# Minibinder against Curtobacterium uridine kinase

Target, uridine kinase from Curtobacterium: MARWAPEETDTMAALATEIAGTHGTARTLVAVDGQPGADVRHVADALVQAFSTQGVTAMHADAVSTDVDGLRAEVVDPFRTTGTAAGVLVVTGTRLLATRSRPLWSWTLWVEADPDLRVADDDPYLGYLRQDDPKAHASAVLDTSDPEHPRRNWNDAC

Starting binder: QPKPLSPEAERIPRLIRAAFRVLEEEKASGVPQSINGDGELIMMDPDSEESKRIKAKILAAAQ

Computed backbone of the complex, before any changes:
């Protein structure tokens, strides 16, 4: 069979290489957020595994706080005050790419499970999508509609 | 003044500091870790003796 649909491991390795090449691996903060129903925690763990395979110390934290001040206190400040300069912290949680929270992260991923997803008009998540436009401001977009072959999409107008 | 964390979130900062300290000390192991929203450590291979040892070391350091 032709190999024109790379495996999850290959795709996550390419993302880890991009992050390390652009931002280094010393105290690098990565946010992974996504659509309702997207398995952002799985993607974060796969990204951490990709870093680990490349010899980069990495960890995933599933943050409880939802606002910029809480996120700063819960994950950002503790990470920046560790005794080691080496490492990547990958964060999942809630509304991580909100306009006020975006400056916390070095690099951000938007995960989609269904590119044609329609969020109900009365779903509170719609406010986040419309007001903060997280997909448009992410560093990368990952399409996981085929979970065995996630695909990097671009969030520009190409 | 530091912003107070919710009770559920207070353990996570200690675990982050401890985890990176221990992982750096154990450089060659490279065992992936995660911390969930309840402050629980999730190991990639939780049944391995290496994972158990590293988890115990992180928990002790996080006190």
């Amino acid at each position: 069979m032709a190999r024109w649909a790379p495996e999850e491991t290959d795709t996550m390795a390419a993302l880890a290489t991009e992050i390390a090449g652009t931002h280094g691996t010393a105290r690098t903060l990565v946010a992974v957020d996504g659509q309702p129903g997207a398995d952002v925690r799985h993607v974060a763990d796969a990204l951490v595994q990709a870093f680990s395979t490349q010899g980069v110390t990495a960890m995933h934290a599933d943050a409880v706080s939802t606002d910029v001040d809480g996120l700063r206190a819960e994950v950002v400040d503790p990470f920046r005050t560790t005794g080691t300069a080496a490492g990547v912290l990958v964060v999942t949680g809630t509304r991580l790419l909100a306009t006020r929270s975006r400056p916390l992260w070095s690099w951000t991923l938007w995960v989609e499970a269904d590119p044609d997803l329609r969020v109900a008009d009365d779903d509170p998540y719609l406010g986040y999508l419309r007001q903060d436009d997280p997909k448009a401001h992410a560093s990368a977009v990952l399409d996981t509609s085929d979970p065995e072959h996630p695909r990097r999409n671009w969030n520009d107008a190409c | 003044q530091p912003k107070p964390l919710s009770p559920e979130a207070e353990r996570i900062p200690r675990l982050i500091r401890a985890a990176f300290r221990v992982l750096e000390e154990e450089k060659a192991s490279g065992v992936p870790q995660s911390i969930n929203g309840d402050g629980e450590l999730i190991m990639m291979d939780p049944d391995s003796e290496e994972s158990k040892r590293i988890k115990a070391k992180i928990l002790a350091a996080a006190q």

All structures and effects described here come from computational modelling, not from measurement.

## Helix 1 and the N-terminal loop

The mutant carrying E8A, A19E and F20A is predicted to bind far less well than the starting design, the first lead. Binder Glu8 has no stable contact to lose, but Ala19 rests on target Met59, and Phe20 fills a largely nonpolar patch including target Met59, Phe79 and Leu89. Removing the ring and adding a charge beside it could both hurt, but the mutant has no reliable pose and the changes cannot be separated.

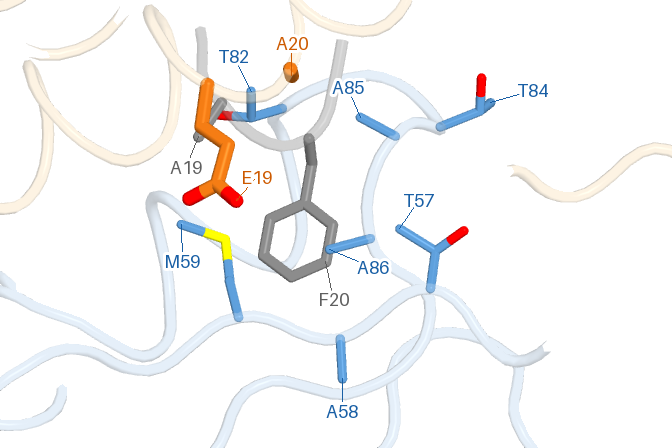
F20A and A19E near target Thr57, Ala58 and Met59, with old side chains in gray, new ones in orange and target residues in blue. Dashes in these pictures mark polar contacts in a single prediction; the text goes by what most predictions agree on, which may be fewer bonds.

Once P2R is introduced, the predicted interaction stays about the same. Binder Pro2, in the N-terminal loop, makes no lasting contact, whereas arginine forms a salt bridge with target Asp77. An exposed ion pair may gain little over contact with water. The lead is unchanged.

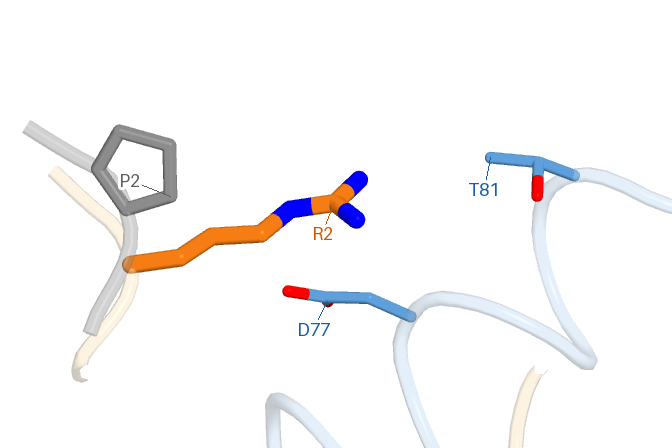
P2R with target Asp77 and Thr81.

## Strand 1 and the middle of helix 1

With S34L, predicted affinity falls. Binder Ser34 lies on target His60, in a strand that pairs with the target's backbone. Leucine finds no steady partner, and binder Ile35 loses its backbone hydrogen bond to His60, suggesting that the bulkier residue disturbs the pairing.

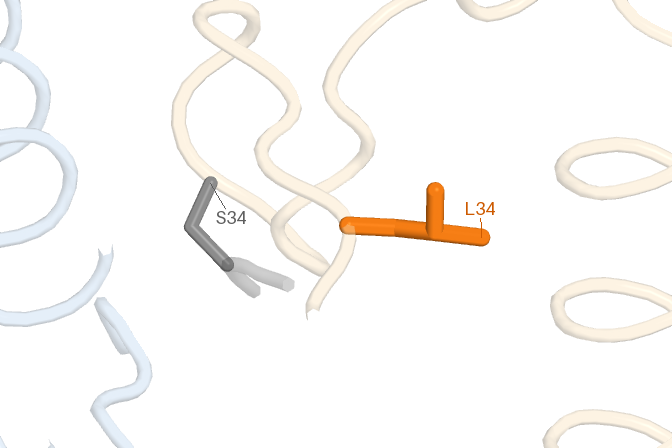
S34L, with the old binder overlaid on the new pose and no target residue near enough to draw.

The mutant combining R17M, S34Q and N36P falls far short of the current lead in predicted binding. In helix 1, Met17 keeps the arginine's contact with target Pro78. In the strand, Gln34 only grazes target Ser52 and Ala58, while Pro36 takes over the contacts with target Met59 and His60 that binder Ile35 loses. The strand appears to slip out of register, though no single change can be blamed.

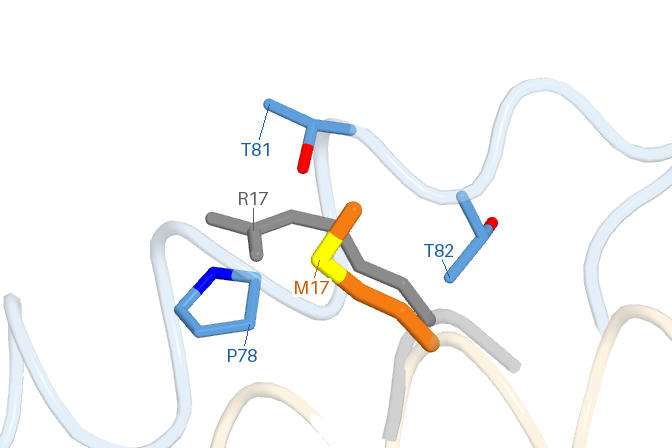
R17M with target Pro78, Thr81 and Thr82.

Once I16L is introduced, the modelled interaction strengthens, and this mutant becomes the current lead. Binder Ile16, in helix 1, touches target Val75, Pro78 and Phe79. Leucine keeps Val75 and trades the others for Leu89, so its branching farther from the backbone may fit this hydrophobic patch better. Binder Ser29 also gains hydrogen bonds to target Ser52 and Gly55.

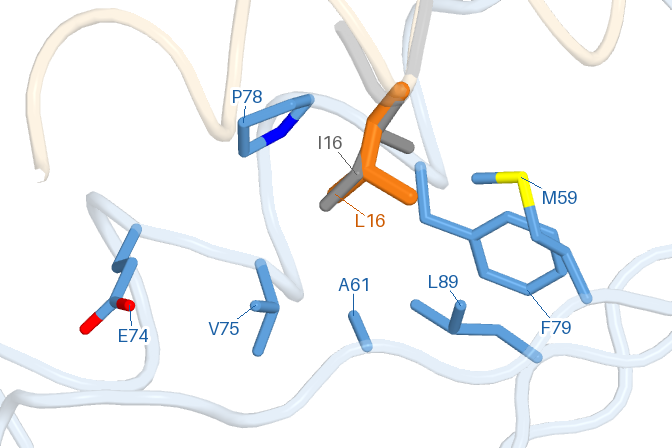
I16L among target Val75, Pro78, Phe79 and Leu89.

With F20Y, predicted affinity drops sharply. Binder Phe20 sits against target Thr57, Met59, Phe79 and Leu89, among others, and the tyrosine mutant cannot be placed with confidence. The site may have neither room nor a partner for the added hydroxyl.

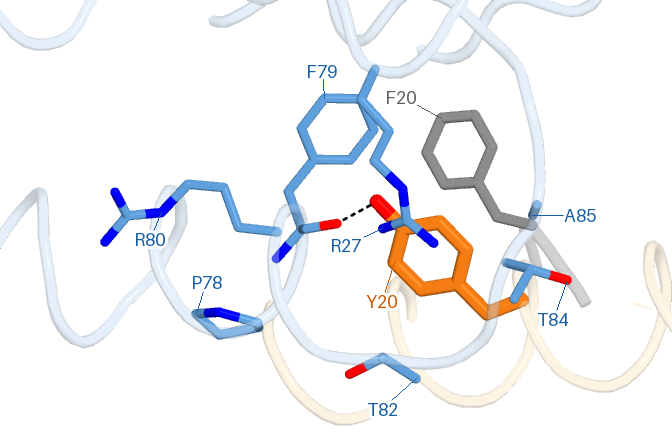
F20Y near target Phe79, Thr82 and Thr84.

The P13A mutant roughly matches the current lead in predicted binding and is not adopted. Binder Pro13 touches target Pro78, and alanine keeps that contact while adding Glu74. Either small side chain seems adequate on this turn of the helix.

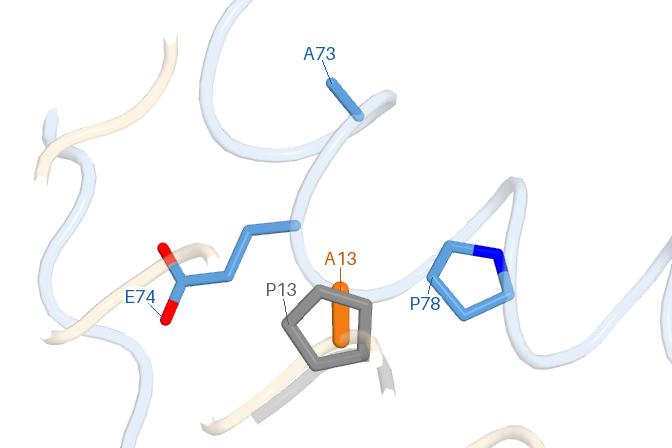
P13A with target Glu74 and Pro78.

Once F20K is introduced, the predicted interaction weakens greatly. The contacts of binder Phe20 around target Met59, Phe79 and Leu89 give way to an uncertain pose. A flexible, charged side chain is probably a poor substitute for a ring on this nonpolar surface.

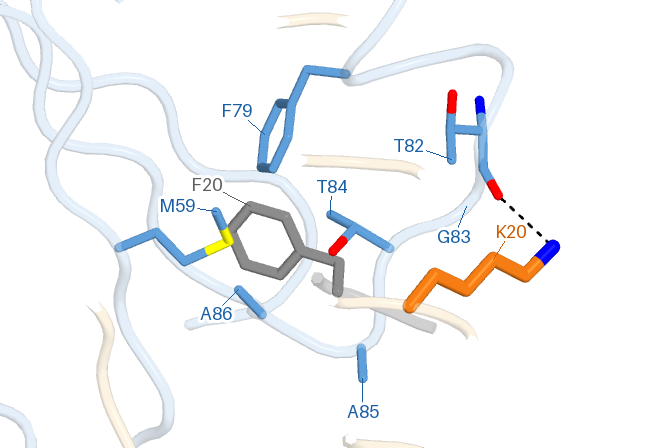
F20K near target Met59, Phe79 and Thr82.

## Strand 1 and the loop before it

With P32F, computed affinity falls. Binder Pro32, just before the strand, rests on target Gln49 and Ser52, whereas phenylalanine lies on Met59. Binder Ser29 loses its hydrogen bonds to target Ser52 and Gly55, so proline's rigidity may help position this loop.

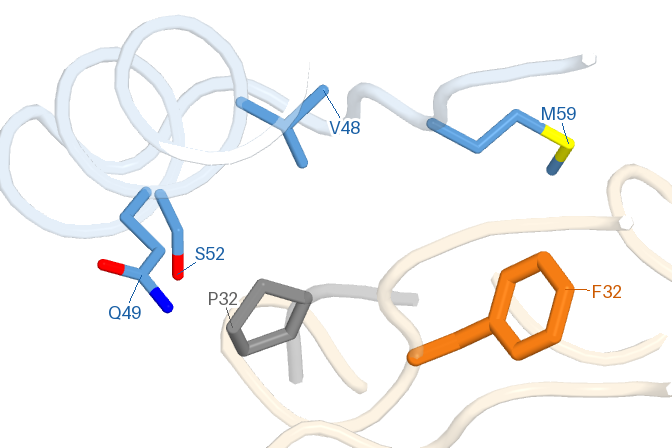
P32F with target Gln49, Ser52 and Met59.

The I35M mutant is predicted to bind far worse than the current lead. Both side chains touch target Met59, but the backbone hydrogen bonds of binder residue 35 move from target His60 and Asp62 to Ala58 and His60. Beta-branched isoleucine favors a strand and may hold it in place better than flexible methionine.

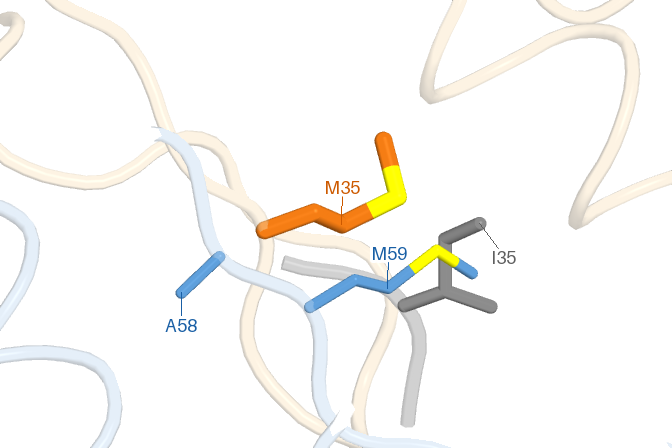
I35M by target Ala58 and Met59, with the old binder overlaid on the new pose.

## The loops and the end of strand 1

Once K3Y is introduced, the predicted interaction strengthens, making this mutant the current lead, with I16L retained. Binder Lys3 has no stable contact. Tyrosine hydrogen-bonds to target Asp67 and lies across Asp69, Gly70 and Ala73, where the small glycine and alanine plausibly leave room for a flat ring.

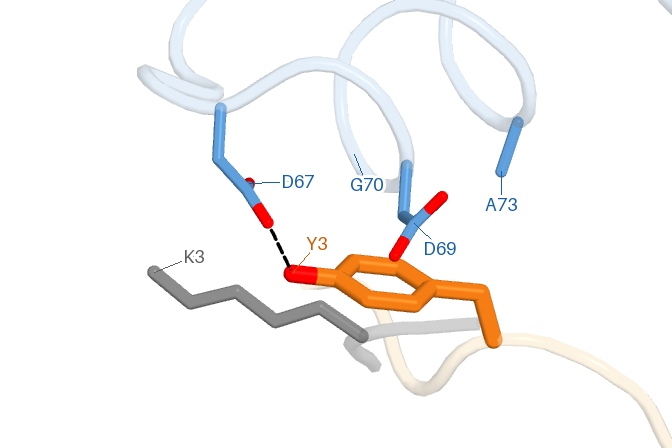
K3Y with target Asp67, Asp69, Gly70 and Ala73, with the old binder overlaid on the new pose.

With N36L, expected affinity drops steeply. Binder Asn36 only brushes target Asp62, and leucine makes no steady contact. Yet the pose shifts, taking binder Leu16 off target Val75 and binder Phe20 off target Thr57 and Met59. Asparagine may support the binder's local shape, since its own contacts do not explain so large a loss.

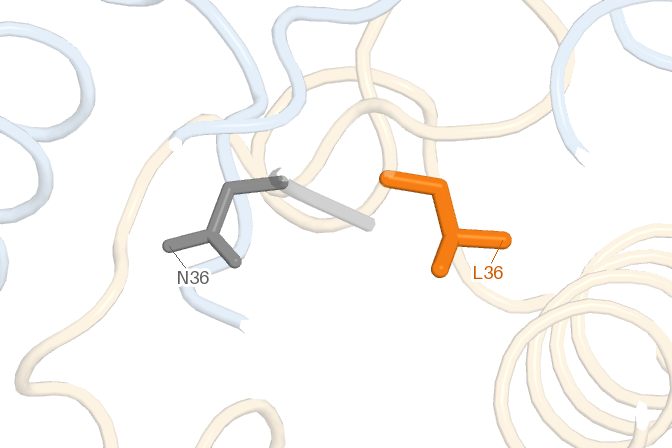
N36L, with the old binder overlaid on the new pose and no target residue within drawing range.

The L5N mutant underperforms the current lead in predicted binding. Binder Leu5 leans on target Ala73 and Glu74, contacts that the polar asparagine gives up. Binder Tyr3 also leaves target Asp69, suggesting that leucine helps hold the N-terminal loop against the target.

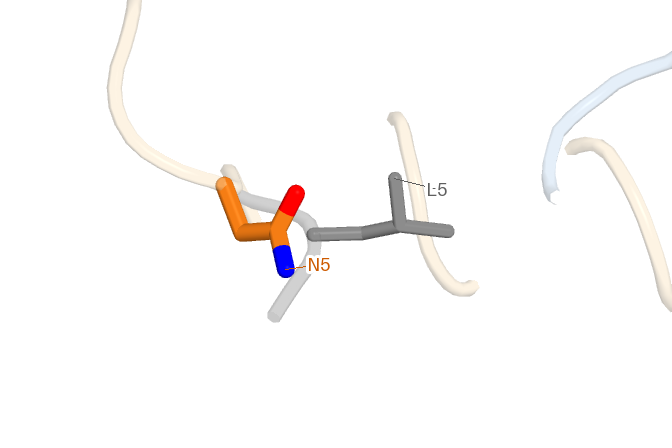
L5N, with the old binder overlaid on the new pose and no target residue close enough to show.

Once P13A, G30R and M44F are introduced together, the modelled interaction strengthens, and all three pass into the current lead. Ala13 again adds target Glu74 to its Pro78 contact. In the loop before the strand, Gly30 only skims target Ser52, while arginine hydrogen-bonds to the backbone of target Thr53 and touches Gly55. Phe44, in a later loop, covers target Asp45, Val48 and Gln49 as methionine does, but with a stiffer side chain. P13A alone is neutral in an earlier lead, which points toward the other changes without isolating either.

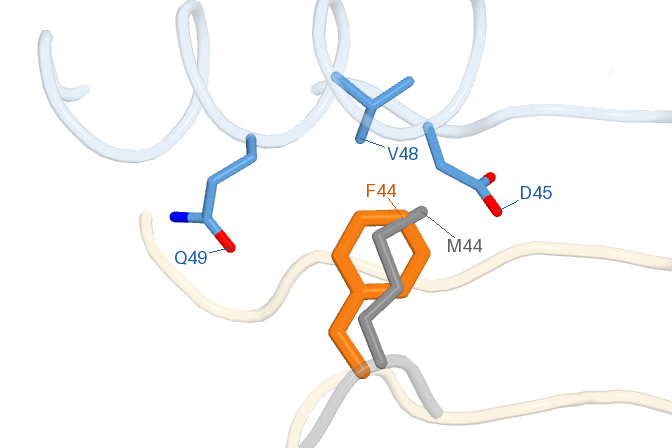
M44F against target Asp45, Val48 and Gln49.

With Y3S, predicted affinity holds about steady, and the lead keeps Tyr3. Serine loses the hydrogen bond to target Asp67 and all the ring's packing. The contacts do not explain why this costs so little after the gain from K3Y. The newer changes may make this loop less important, or removing lysine may account for some of that gain.

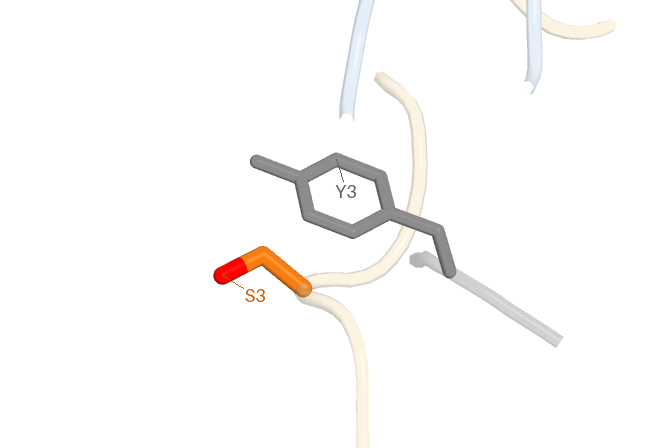
Y3S, with the old binder overlaid on the new pose and no target residue near enough to draw.

## Outer loops, strand and helix together

The mutant carrying Y3F, S6N and I35M trails the current lead by a wide margin in predicted binding. Phe3 keeps the ring's packing but cannot hydrogen-bond to target Asp67, and binder residue 6 only grazes target Val64 either way. Met35 retains the backbone bonds to target His60 and Asp62 and adds a contact with Ala61. I35M is the likeliest cause, given its effect alone, but the strand stays in register here and the contacts leave the loss unexplained.

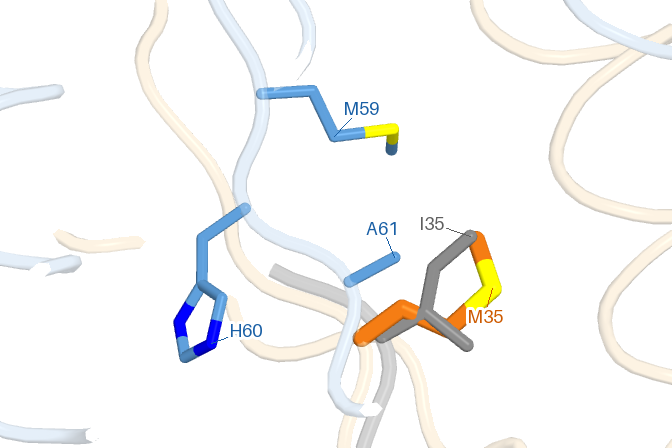
I35M with target Met59, His60 and Ala61.

Once Y3R, N36K and F44E are introduced, the predicted interaction weakens greatly. Arg3 swaps the ring's contacts for a salt bridge with target Asp67, and Lys36 forms another with target Asp45. Glu44 gives up the packing on target Asp45 and Val48 and hardly reaches Gln49. Losing that cover, placing an acid near Asp45 or replacing binder Asn36 could each outweigh the new ion pairs.

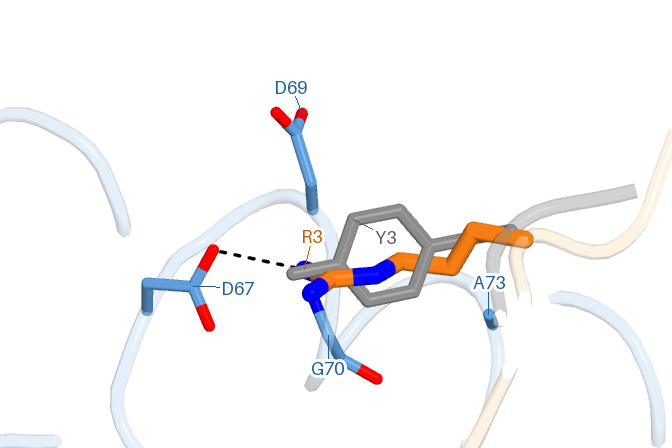
Y3R with target Asp67, Asp69, Gly70 and Ala73.

With F20L, computed affinity falls. Leucine keeps target Phe79 and Thr82 but loses the ring's contacts with Thr57, Met59 and Leu89. The loss is milder than with tyrosine or lysine in an earlier lead, consistent with a site that prefers a nonpolar side chain large enough to span it.

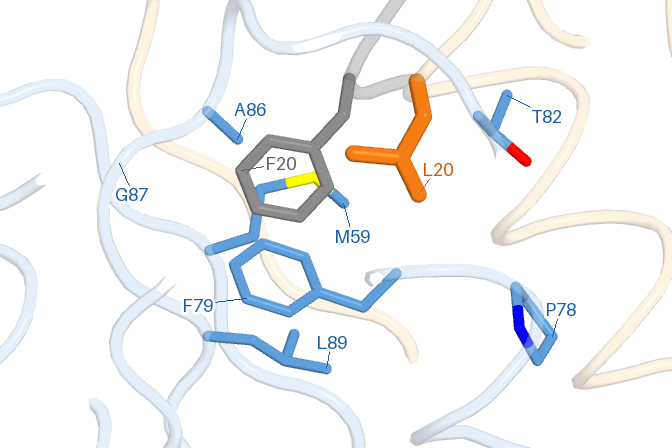
F20L among target Met59, Phe79, Thr82 and Leu89.

## The whole interface

The best design carries K3Y, P13A, I16L, G30R and M44F. It has a confidently modelled interface and is predicted to bind far better than the starting design.

Final binder: QPYPLSPEAERIARLLRAAFRVLEEEKASRVPQSINGDGELIMFDPDSEESKRIKAKILAAAQ

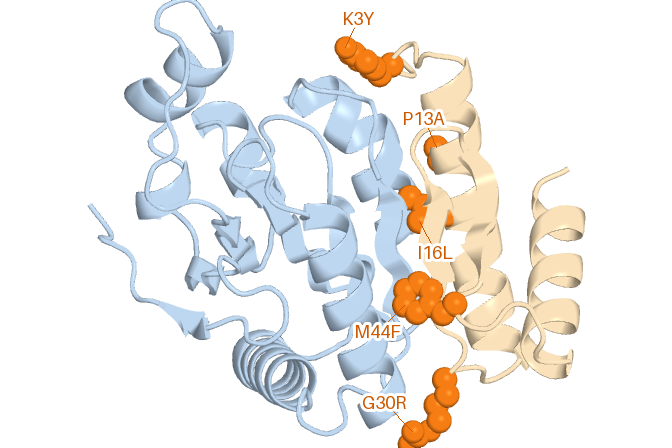
The final complex, with the target in pale blue, the binder in pale orange and side chains that differ from the start as orange spheres.

The predictions favor a nonpolar helix face on the target patch around Met59, Val75, Phe79 and Leu89, with phenylalanine at binder position 20 and leucine at 16. Smaller, charged or hydroxyl-bearing replacements at 20 are best avoided.

They also favor a strand paired with the backbone of target His60 and Asp62. Binder Pro32, Ser34, Ile35 and Asn36 are worth keeping, since every mutant altering them fares worse.

At the edges, the predictions favor leucine over a polar residue at binder position 5, against target Ala73 and Glu74. Phe44 over target Val48 and Arg30 at the backbone of target Thr53 are supported only in combination. Binder position 3 accepts tyrosine or serine, and 13 accepts proline or alanine. Added salt bridges at the rim show no predicted benefit, and are not worth trading for packing or strand geometry.